How can a small helical protein hold on to a surface that is partly oily and partly charged? Nonpolar side chains favor burial, while acidic groups and exposed backbone need water or polar partners. The target here, a bacterial transposase IS200-like domain-containing protein, presents both kinds of chemistry. All structures and binding effects below are model predictions, and experiments might show something different.

Target sequence: MRYRRFYQTGGTYFFTVVADKRQKILTDETVRSALRQAVMTVRERYPFEIEAWVLMPDHLHTIWCLPENDAAYSERWRQIKRYSQYLIGGECRLWQKRFWEHTIRDETDFIHHFNYLHFNPVKHGYVGQVSDWPFSTFHRYVKQGIYPKHWGGSNVDFSIKYDE

Starting binder, 64 residues: MPDFIFFILFFRRARRFLRYKKNRKVPVKDLARFKSFFRKNAKYFNPAQKRWMREILERMEKAI

Each trial changes the reference, meaning the best binder so far. The first reference is the starting design, which the model cannot place reliably on the target.

## Trial 1

Problem: Binder Phe34, in helix 2, has no dependable contacts. Is it correct to say that F34L outperforms the reference?

Solution: Incorrect; it is predicted to underperform. The smaller, nonaromatic leucine leaves the pose uncertain, so contacts offer no explanation.

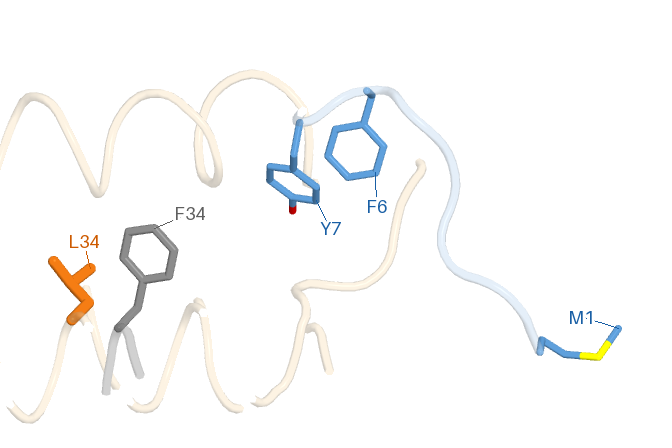
F34L near target Met1, Phe6 and Tyr7, with the old side chain gray, the new one orange and target residues blue. Dashes in these pictures mark polar contacts in a single prediction; the description keeps to bonds found in a majority of the models.

## Trial 2

Problem: Binder Phe4, Arg12 and Arg13 lie in helix 1, with no established partners. How would F4Y+R12G+R13Q change the interaction?

Solution: It is expected to weaken it. Two positive charges go and glycine may loosen the helix, but without a trustworthy pose the cause is unknown.

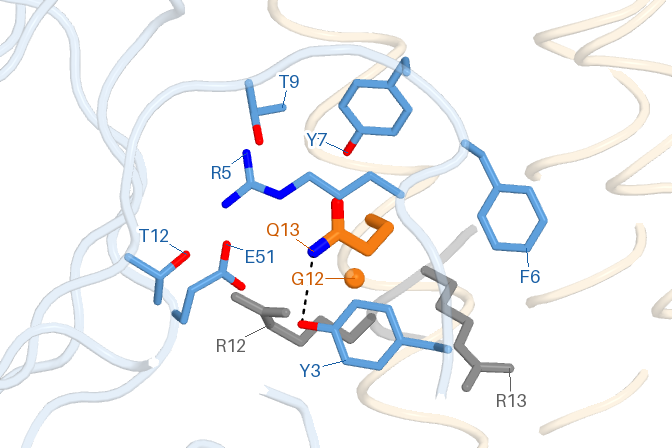
R12G and R13Q near target Tyr3, Arg5, Thr12 and Glu51.

## Trial 3

Problem: Binder Phe7 and Arg12 (helix 1) and Phe37 (helix 2) have no known contacts. Briefly: F7I+R12I+F37I and binding?

Solution: Impairs it, in the model. The variant with three extra branched, nonpolar isoleucines still finds no settled position.

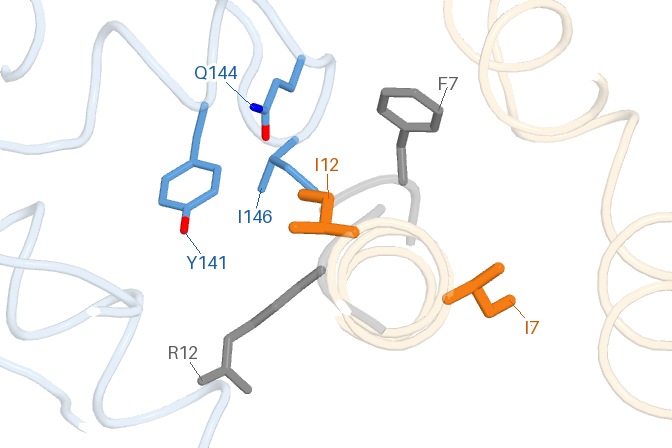
F7I and R12I near target Tyr141, Gln144 and Ile146, with the old binder overlaid on the new pose.

## Trial 4

Problem: Binder Arg16 and Phe17 (helix 1) and Phe34 (helix 2) lack defined partners. At your best estimate, does R16Y+F17L+F34Y strengthen, weaken or preserve binding?

Solution: Weakens, by the computed estimate. Placement remains doubtful, and neither the tyrosines nor the leucine can be singled out.

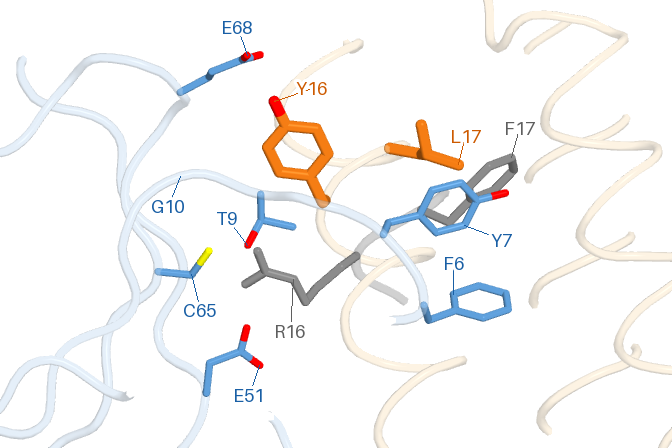
R16Y and F17L near target Phe6, Tyr7, Glu51 and Glu68.

## Trial 5

Problem: Binder Arg24 sits in a loop, its contacts undetermined. Is R24Y likely to strengthen binding?

Solution: No, it is predicted to weaken it. Losing a positive charge could matter near an acidic surface, though no reliable pose supports that inference.

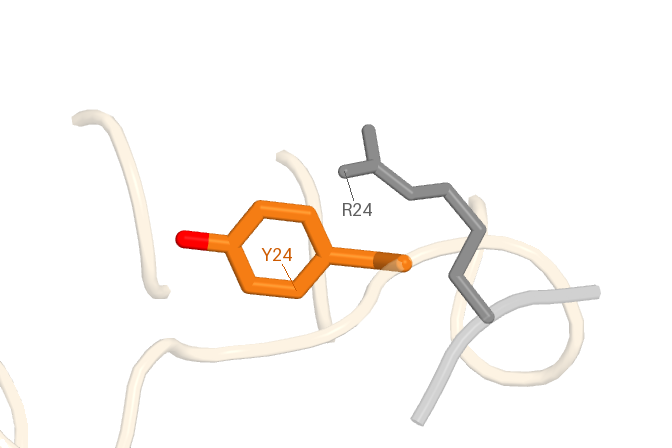
R24Y, with the old binder overlaid on the new pose and no target residue close enough to draw.

## Trial 6

Problem: Binder Arg16, in helix 1, has no assigned partner. Is it correct that R16W outperforms the reference?

Solution: Incorrect; the model has it underperforming, again with uncertain placement. As in trial 4, an aromatic ring replaces a flexible, charged side chain here, but contacts cannot explain the result.

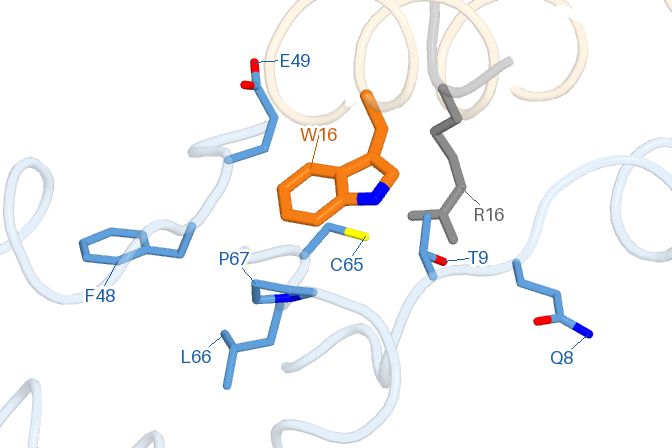
R16W near target Thr9, Phe48, Glu49 and Leu66.

## Trial 7

Problem: Binder Phe7, Ile8 and Phe11 cluster on helix 1, without dependable contacts. How would F7D+I8V+F11L change the interaction?

Solution: It would weaken it, the model predicts. No clear pose emerges. Shrinking this nonpolar patch and putting an acid in it is a plausible cost.

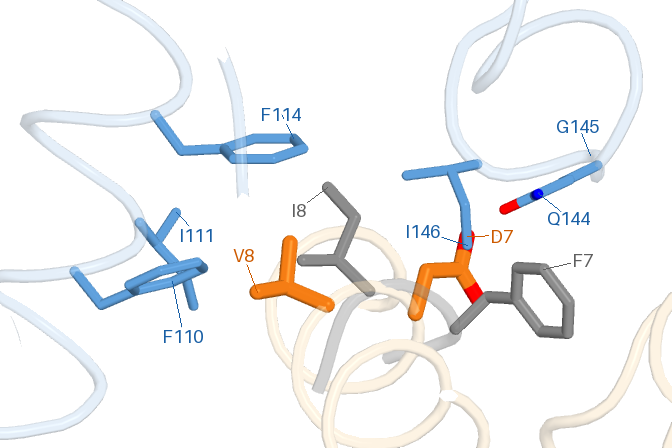
F7D and I8V near target Phe110, Phe114 and Ile146.

## Trial 8

Problem: Binder Phe7 and Arg13 (helix 1) and Gln49 (helix 3) have no established contacts. Briefly: F7L+R13E+Q49H and binding?

Solution: A predicted impairment. The charge reversal might repel target glutamates, but the pose is unresolved and the changes cannot be separated.

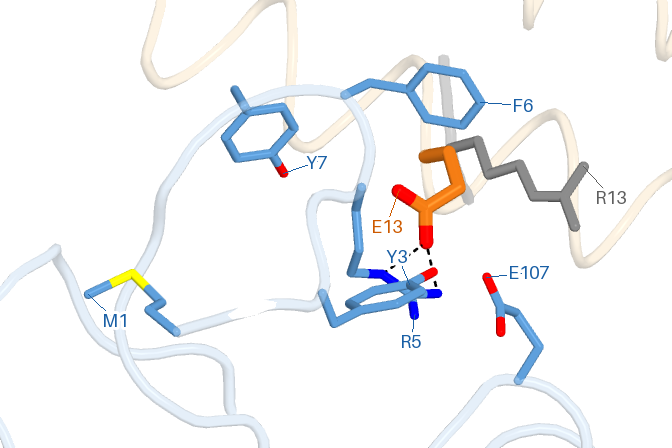
R13E near target Tyr3, Arg5 and Glu107.

## Trial 9

Problem: Binder Ala14 (helix 1), Asp30 and Phe34 (helix 2) lack known partners. Would you estimate that A14G+D30E+F34H strengthens, weakens or preserves binding?

Solution: Weakens, by the model's estimate. Glycine and histidine might disturb the binder's fold, though its placement is too uncertain to interpret.

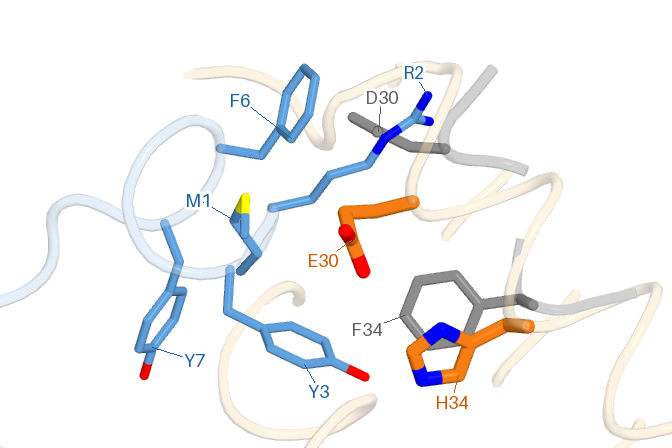
D30E and F34H near target Met1, Arg2 and Tyr3.

## Trial 10

Problem: Binder Trp52, in helix 3, has no dependable contacts. Is W52A likely to strengthen binding?

Solution: Yes, the model expects so, and this variant becomes the reference. A defined pose appears, with Ala52 just grazing target Gln144. Since alanine adds so little contact, the likely benefit is removal of a bulky ring that obstructed a close fit.

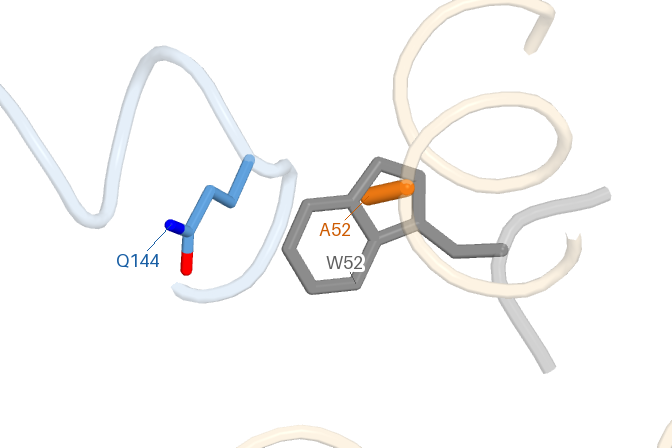
W52A beside target Gln144.

## Trial 11

Problem: Binder Pro2, in a loop, makes no lasting contact. In helix 1, Ile8 rests against target Ile111, Phe114 and Ile146, and Arg19 forms a salt bridge with target Glu49. Is it correct that P2T+I8L+R19Y outperforms the reference?

Solution: Correct; it is predicted to outperform it by a wide margin, and all three changes carry forward. Thr2 makes no lasting contact either. Leu8 keeps target Phe114 and Ile146, and Tyr19 lies against target Glu49 without the salt bridge.

Elsewhere, binder Phe11 gains target Gln144, and binder Tyr20 meets target Gly10 and hydrogen-bonds to its backbone. Binder Phe4, Ile5 and Arg12 give up contacts with target Trp151, Ile111 and Thr12, respectively. Helix 1 may simply sit better, but no single change can claim the credit.

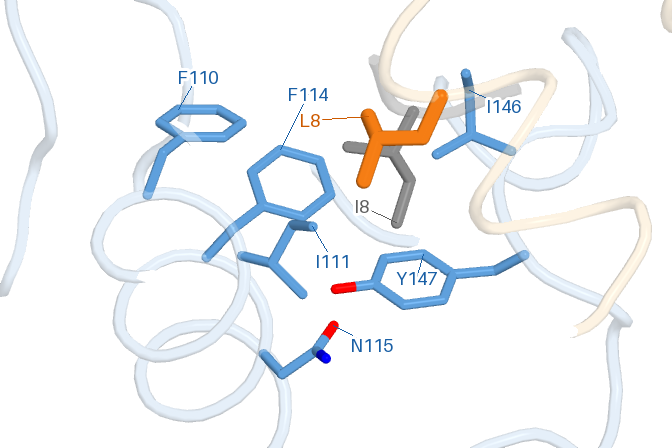
I8L among target Phe110, Ile111, Phe114 and Ile146.

## Trial 12

Problem: Binder Phe10 (helix 1) and Val26 (loop) make no persistent target contact. Binder Tyr20, in helix 1, lies against target Thr9, Gly10, Leu66 and Pro67, hydrogen-bonding to the backbone of Gly10 and Leu66. How would F10E+Y20F+V26T change the interaction?

Solution: It is predicted to weaken it. The pose shifts, and Phe20, lacking the hydroxyl for those bonds, meets target Pro47, Phe48, Glu49, Cys65, Leu66 and Pro67. Binder Leu9 loses target Ile111 and binder Phe11 loses target Ile146, although binder Leu8 gains target Phe110. Glu10 and Thr26 remain off the interface, yet their polarity could unsettle the binder itself, so the cause is unclear.

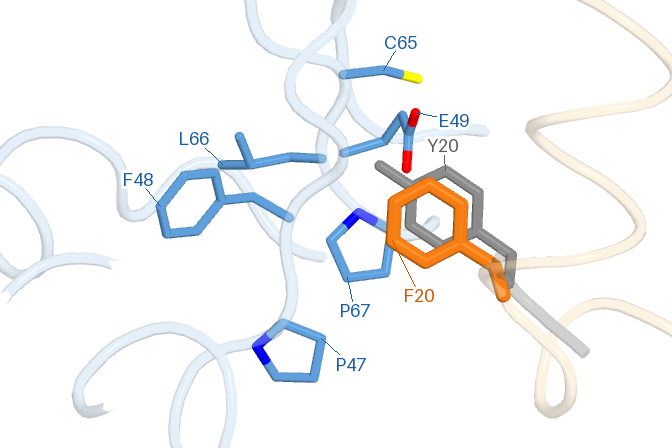
Y20F near target Phe48, Cys65, Leu66 and Pro67, with the old binder overlaid on the new pose.

## Trial 13

Problem: Binder Arg12, in helix 1, lies against target Phe110 and Glu51 and forms a salt bridge with the latter. Briefly: R12Q and binding?

Solution: Impairs it severely, in the prediction, and the model can no longer place the binder reliably. Glutamine is shorter and neutral, so it probably cannot replace arginine's combination of charge pairing and packing. The losses with glycine and isoleucine here fit that reading, though both came with other changes.

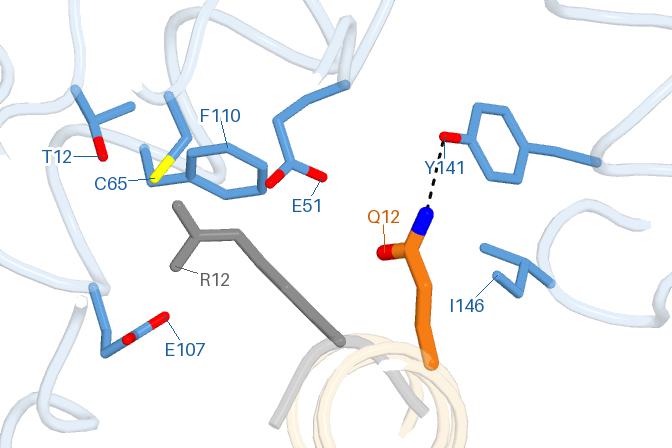
R12Q near target Glu51, Glu107 and Phe110.

## Trial 14

Problem: Binder Phe4 (helix 1) covers target Ile146, Tyr147 and Pro148. Binder Arg15 (helix 1) pairs with target Glu49 and hydrogen-bonds to target Tyr141, while binder Gln49 (helix 3) hydrogen-bonds to the target's Gly145 backbone. At your best estimate, does F4L+R15I+Q49K strengthen, weaken or preserve binding?

Solution: Weakens it greatly, by the computed estimate, leaving no dependable pose. Leucine offers less surface, isoleucine cannot pair with an acid, and lysine replaces an amide with a charge. Any of these could contribute.

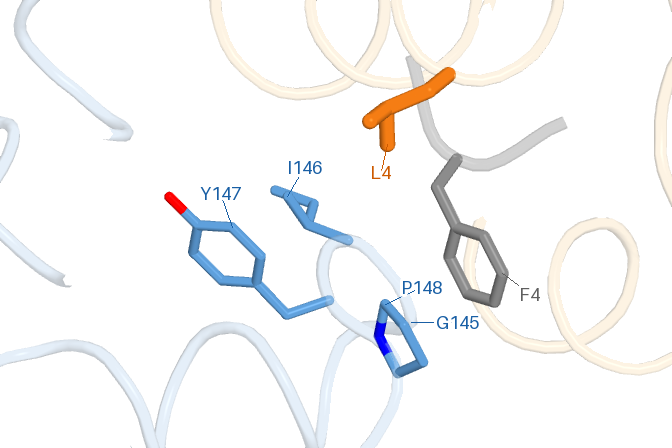
F4L beside target Gly145, Ile146, Tyr147 and Pro148.

## Trial 15

Problem: In binder helix 1, Phe7 contacts target Ile146, and Phe11 contacts target Gln144 and Ile146. Binder Pro47, in helix 3, has no regular partner. Is F7V+F11L+P47E likely to strengthen binding?

Solution: No, a large weakening is predicted. Val7 still reaches target Ile146, but Leu11 only brushes target Gln144, and Glu47 gains no partner. Despite some new contacts elsewhere, binder Arg15 and Tyr20 lose their hydrogen bonds to target Tyr141 and Gly10. The smaller side chains probably cover Ile146 less well, though P47E may share responsibility.

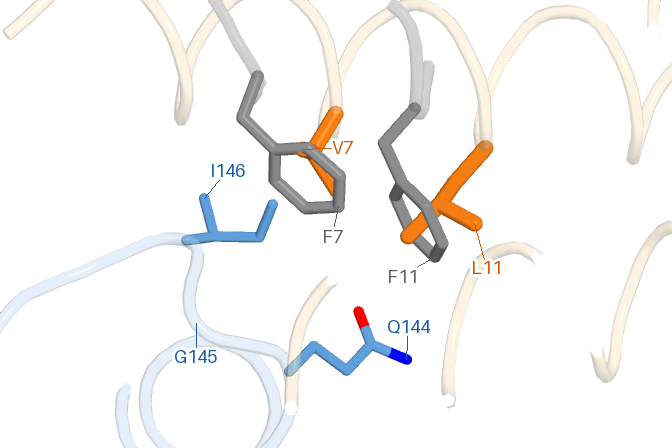
F7V and F11L beside target Gln144, Gly145 and Ile146.

## Trial 16

Problem: In binder helix 1, Ile5 skims target Ile111, Leu9 meets target Glu107 and Ile111, and Tyr20 hydrogen-bonds to the backbone of target Gly10 and Leu66. Is it correct that I5Q+L9R+Y20F outperforms the reference?

Solution: Incorrect; predicted performance is on par, and the reference stays. Gln5 still skims target Ile111, and Arg9 touches target Glu107 but approaches the like-charged target Arg2. Phe20 trades its hydrogen bonds for packing that now includes target Phe48, Glu49 and Cys65. Binder Arg12 takes over from Arg13 in pairing with target Glu107, and binder Tyr19 gains a hydrogen bond to target Arg43. Gains may offset losses, and the Tyr20 hydroxyl appears dispensable in this combination.

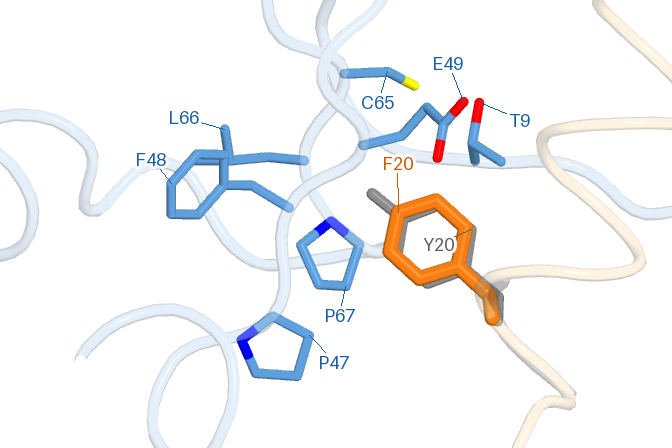
Y20F near target Thr9, Phe48, Cys65 and Leu66, with the old binder overlaid on the new pose.

## What this target wants

The best design, from trial 11, carries P2T+I8L+R19Y+W52A. It is predicted to bind far better than the start, with a confidently modelled interface.

Final sequence: MTDFIFFLLFFRRARRFLYYKKNRKVPVKDLARFKSFFRKNAKYFNPAQKRAMREILERMEKAI

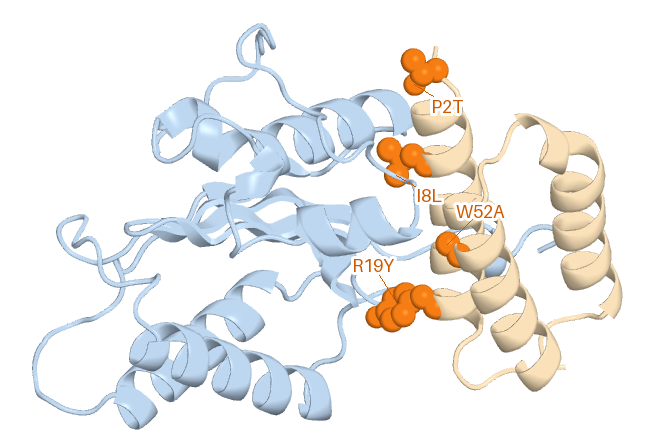
The final complex, with the target pale blue, the binder pale orange and side chains that differ from the start as orange spheres.

The predictions favor an interface carried mainly by binder helix 1. Nonpolar Phe4, Phe7, Leu8 and Phe11 surround target Ile146, with Leu8 also reaching target Phe114. Arginines answer the target's acids: binder Arg12 pairs with Glu51, Arg13 with Glu107, Arg15 with Glu49 and loop Arg24 with Glu68. Of these, Arg12 has the clearest support from a single change.

Aromatic rings at binder positions 19 and 20 suit the surface around target Glu49, Leu66 and Pro67, while positions 5 and 9 seem more tolerant. In binder helix 3, Gln49 bonds to the target backbone, and position 52 favors small alanine beside target Gln144. The predictions argue against tryptophan at 52, against losing the charge at 12 and, on the evidence of combined changes only, against shrinking the rings at 4, 7 and 11.